Mutating a minibinder against a PemK-like, MazF-like toxin

The starting design was a three-helix, 70-residue binder, modelled against a toxin from a type II toxin-antitoxin system of Micrococcales.

Target: MTKMLRGEVWRATVSEAGPKLWVVVSHNARNRGFDSVLAVRVTTTNKNAQLPTAFEVPPNECIHGWIMCDTLTEIWEDDLVEQSAVGAVSSAVMKPLESHLLAALGY

Starting design: SLAEEYRELAKGILANKGFSKRLKRLVVMLLQSLAVMYKEEAAVAPPEEREDLEQTHQTFKDAAAALKAQ

The binder's second helix laid Leu26, Val27, Met29, Leu30 and Leu34 on a hydrophobic patch formed by target Leu38, Leu72, Leu101, Leu102 and Leu105. Polar contacts to target Glu74, His27 and Glu98 flanked it. The first helix lay against target Pro52 and the C-terminal helix, while the third reached target Leu102 and Tyr107. All structures and binding outcomes here were computed, and none was measured. Below, residues belong to the binder unless marked as the target's.

1. The first design had isoleucine in place of Arg7, tyrosine in place of Leu9 and phenylalanine in place of Leu31. The originals touched target Ala103, Pro52 and Tyr107, respectively. Introducing these brought a large decline in predicted binding. No reliable pose emerged; the added rings may have crowded the interface, but no mutation was isolated.

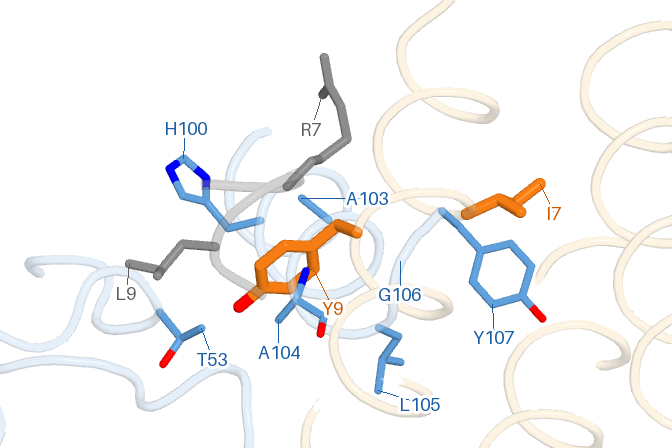
Tyrosine at 9 and isoleucine at 7, overlaid on the earlier pose near target His100 and Ala103, with old side chains gray, new ones orange and target residues blue. In every panel, a dashed line is a polar contact in that particular model; some don't hold up in repeat predictions, and the text doesn't count them.

2. Aspartate went in place of Glu40, which hydrogen-bonded to and lay against target His27. This binder was predicted to stick about as well as the starting design, which remained the working design. Aspartate lost the packing but kept the hydrogen bond, apparently the more useful contact.

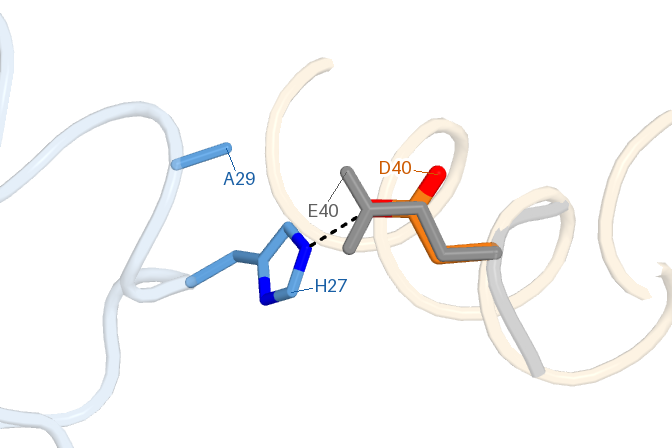
Aspartate at 40 with target His27 and Ala29.

3. Next came methionine in place of Leu9, leucine in place of Phe19 and tryptophan in place of Leu67. Leu9 rested on target Pro52, while the others grazed target Leu105 and Tyr107, respectively. With these present, the modelled hold loosened. Trp67 packed on target Leu105 and hydrogen-bonded to its backbone, but the binder shifted, losing Arg25's salt bridge to target Glu74 and Leu26's contact with target Leu72. Those losses probably outweighed the gains.

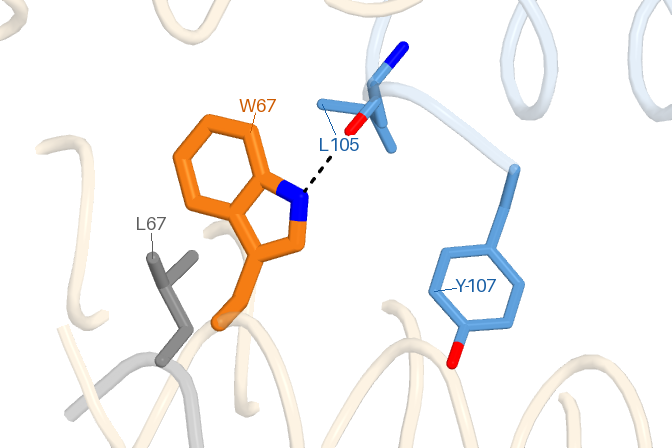
Tryptophan at 67 with target Leu105 and Tyr107.

4. This design had alanine in place of Lys11, which brushed target Gly106, and glutamate in place of both Ala63 and Leu67, which respectively packed against and grazed target Tyr107. The model said the interface weakened greatly, and it gave no dependable pose. Charges beside that aromatic ring may have been costly to bury.

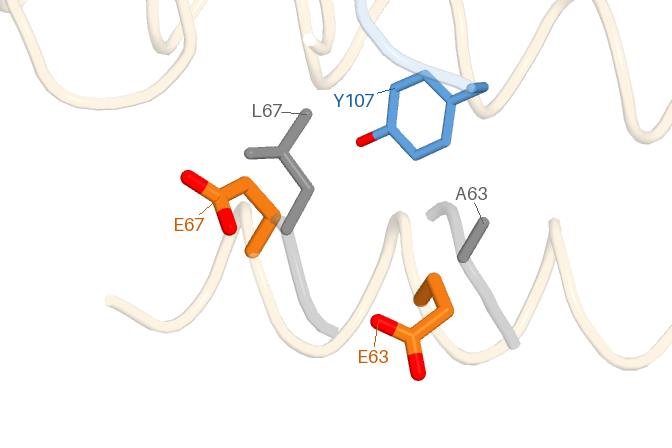
Glutamates at 63 and 67, overlaid on the earlier pose beside target Tyr107.

5. Tryptophan was put in place of Tyr6, which lay against target Pro52 and His100. The result was a steep drop in predicted binding. The binder found no convincing pose, suggesting that the larger indole did not fit there.

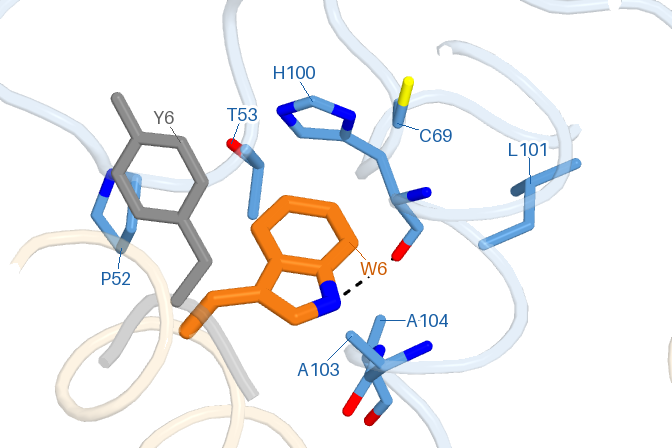
Tryptophan at 6 with target Pro52, His100 and neighbours.

6. Leucine went in place of both Tyr6 and Ala10, and lysine in place of Arg25. These had contacted target Pro52 and His100, Ala104, and Glu74, respectively. The binder bearing them was expected to stick less well than the working design. Leu10 reached target Pro52 and Thr53, but Leu6 and Lys25 made no lasting contact. The shifted binder also lost packing on target Leu102, Leu105 and Tyr107, a plausible cause of the decline.

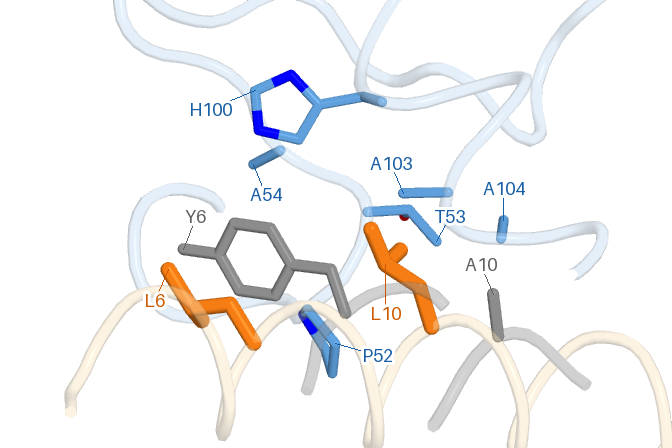
Leucines at 6 and 10 with target Pro52, Thr53 and Ala104.

7. Methionine was tried in place of Ala10, on the first helix against target Ala104. With it, the predicted hold tightened, and this became the working design. Met10 only skimmed target Ala103, Ala104 and Gly106, so the benefit was probably indirect. Tyr6 traded target His100 for Ala104, and Arg7 packed on target Tyr107 and hydrogen-bonded to its backbone, although Leu9 left target Pro52.

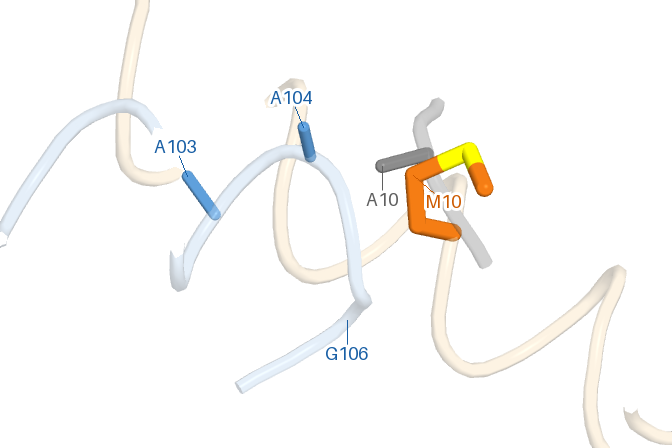
Methionine at 10 near target Ala103, Ala104 and Gly106, with the old binder overlaid on the new pose.

8. This design had glutamate in place of both Met29 and Val36, which touched target Leu38 and His27, respectively. It also had phenylalanine in place of Leu30, which sat on target Leu38, Leu72 and Leu101. The modelled interface was much weaker. In a shifted pose, Phe30 packed on target Val25, Leu72 and Leu101, and Glu36 still touched target His27. Glu29 formed a salt bridge with target Arg30 but lay near target Glu74. That repulsion, and Arg7's lost grip on target Tyr107, may have contributed.

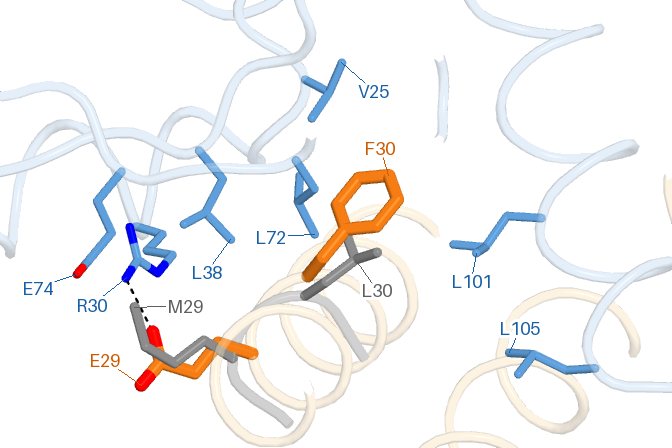
Phenylalanine at 30 and glutamate at 29 with target Val25, Arg30, Leu38 and Glu74.

9. Isoleucine went in place of Leu26, which packed against target Leu72 and Thr73. Introducing it cut predicted binding sharply and left no trustworthy pose. Since the two residues are isomers, shape seemed to matter here: isoleucine branches closer to the backbone and suits a helix less well.

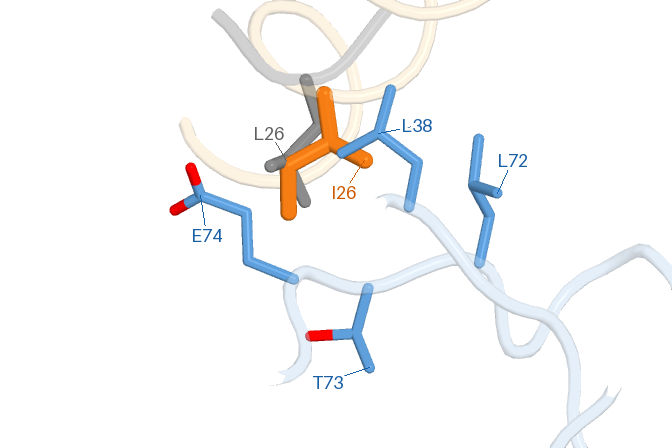
Isoleucine at 26 with target Leu72 and Thr73.

10. Glutamate was put in place of Gln55, a third-helix residue without lasting target contact. This binder was predicted to stick about as well as the working design and was not carried forward. Tyr38 gained a hydrogen bond to target Lys95 and Arg7 reached target Gly106, but Glu55 stayed off the interface, which likely explained the indifference.

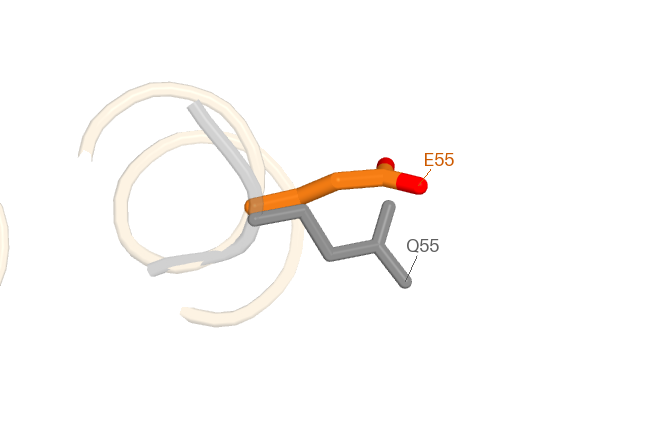
Glutamate at 55, with no target residue close enough to draw.

11. Tyrosine went in place of His57, also on the third helix and clear of the target. With it present, the computed hold was about the same, and the working design stood. Tyr57 likewise found no steady partner.

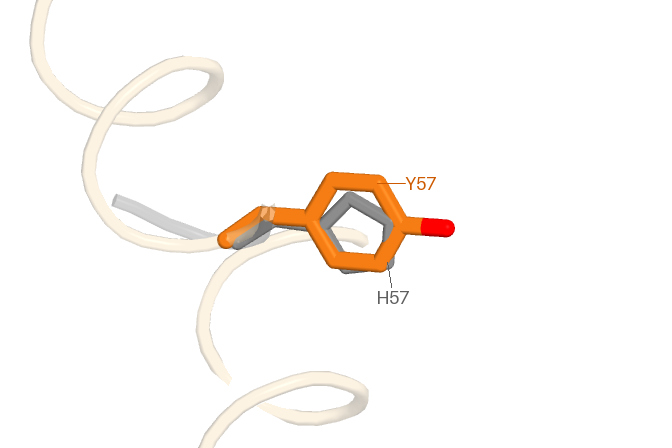
Tyrosine at 57, with no target residue within drawing range.

12. Next came leucine in place of Tyr6, glutamate in place of Leu26 and lysine in place of Ser33. Tyr6 touched target Pro52, Thr53, Ala103 and Ala104; Leu26 touched target Leu72 and Thr73; and Ser33 hydrogen-bonded to the backbone of target His27. The model indicated a far weaker interface, with no credible pose. Any of the mutations could have been responsible, since each disturbed an established contact.

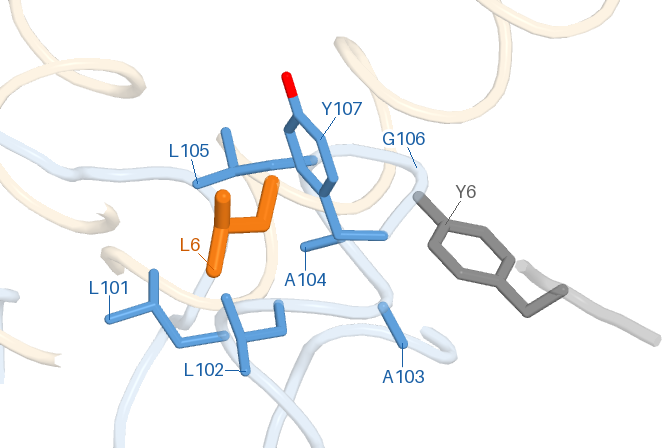
Leucine at 6, overlaid on the earlier pose near target Ala103 and Ala104.

13. Aspartate was tried in place of Met37, which lay against target Arg6 and His27. It brought no real shift in predicted binding and was not kept. Asp37 touched and hydrogen-bonded to target His27, perhaps offsetting the lost packing on target Arg6, though a different pose made this uncertain.

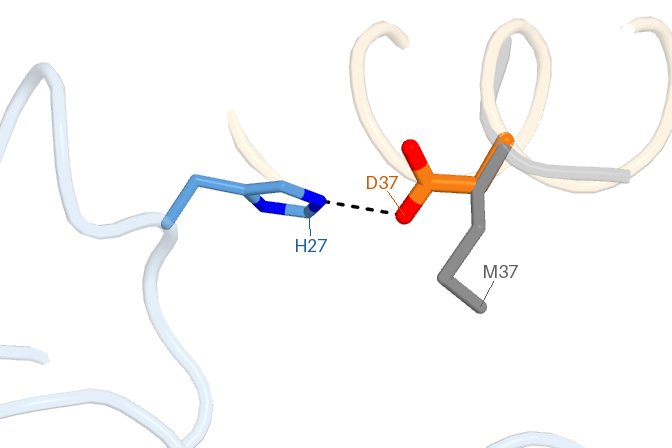
Aspartate at 37 beside target His27, with the old binder overlaid on the new pose.

14. This design had glutamate in place of Leu2, leucine in place of Phe19 and phenylalanine in place of Leu30. Leu2 had no steady contact, Phe19 now packed on target Leu105 and Tyr107, and Leu30 sat on target Leu38, Leu72 and Leu101. The binder bearing them was predicted to stick far better, and became the working design. Glu2 formed a salt bridge with target Lys95, Phe30 covered target Val25, Leu38, Leu101 and Leu102, and Leu19 merely brushed target Leu105. As the pose shifted, Tyr6 left target Pro52 to hydrogen-bond with target Lys95 and Glu98. Fuller packing and new polar contacts probably cooperated. No mutation could be credited alone, and both Leu19 and Phe30 had appeared in poorer designs.

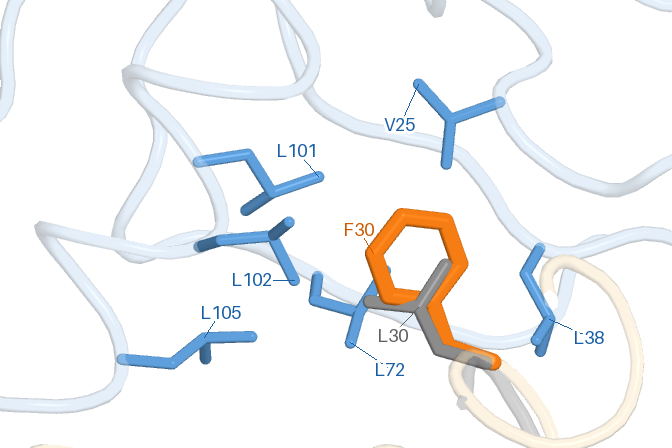
Phenylalanine at 30 with target Val25, Leu38, Leu101 and Leu102.

15. Glutamine went in place of Arg22, on the second helix, where it grazed target Thr73. The modelled hold stayed much the same, and the working design was retained. Gln22 had no lasting contact, suggesting that the arginine's light touch contributed little.

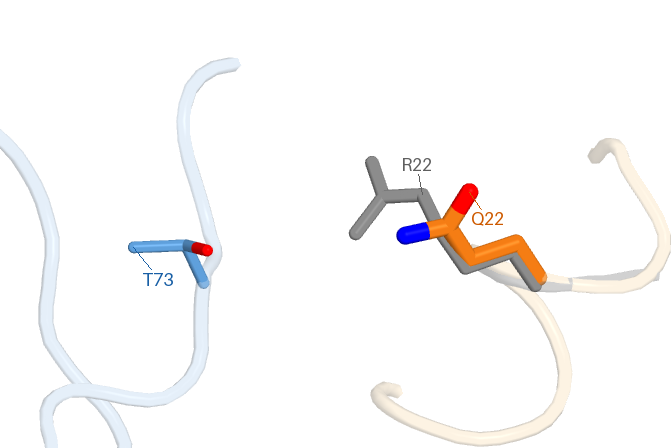
Glutamine at 22 near target Thr73.

16. This design had tyrosine in place of Leu9, isoleucine in place of Phe30 and tryptophan in place of Val36. Leu9 now lay on target Leu102 and Ala103, Phe30 on the hydrophobic patch, and Val36 on target His27. The model said the interface weakened severely, with no reliable pose. Isoleucine may have underfilled the patch, or the added rings may have crowded its edges.

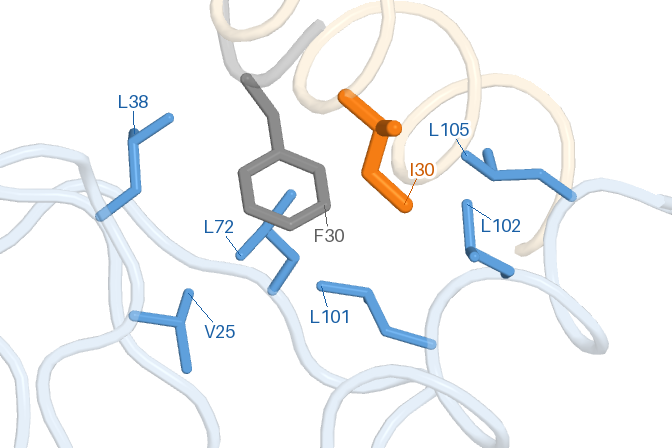
Isoleucine at 30 with target Val25, Leu38, Leu101 and Leu102.

The best was design 14, carrying Glu2, Met10, Leu19 and Phe30. Its modelled interface was confident, and its predicted binding far better than the start's.

Final design: SEAEEYRELMKGILANKGLSKRLKRLVVMFLQSLAVMYKEEAAVAPPEEREDLEQTHQTFKDAAAALKAQ

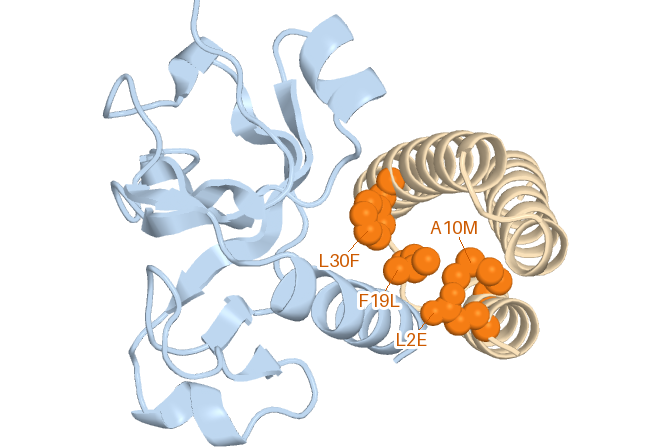
The final complex, with the target pale blue, the binder pale orange and side chains that differ from the start as orange spheres.

The predictions favored a hydrophobic centre with polar anchors around it. In the centre, Leu26 sat on target Leu72 and Thr73, and Met29 and Phe30 covered target Leu38. Leu9, Met10, Ile13, Val27, Leu34 and Phe60 gathered around target Leu102 and Leu105. At the rim, they favored arginine at 25 for target Glu74, an acid at 2 for target Lys95, and tyrosines at 6 and 38 for target Lys95 and Glu98. Ser33 and either acid at 40 suited target His27, while positions 22, 37, 55 and 57 tolerated the mutations tried.

The clearest things to avoid were tryptophan at 6 and isoleucine at 26. Leucine at 6, tyrosine at 9, and glutamate at 26, 29, 36, 63 or 67 also accompanied poorer predicted binding, though only in combination with other mutations.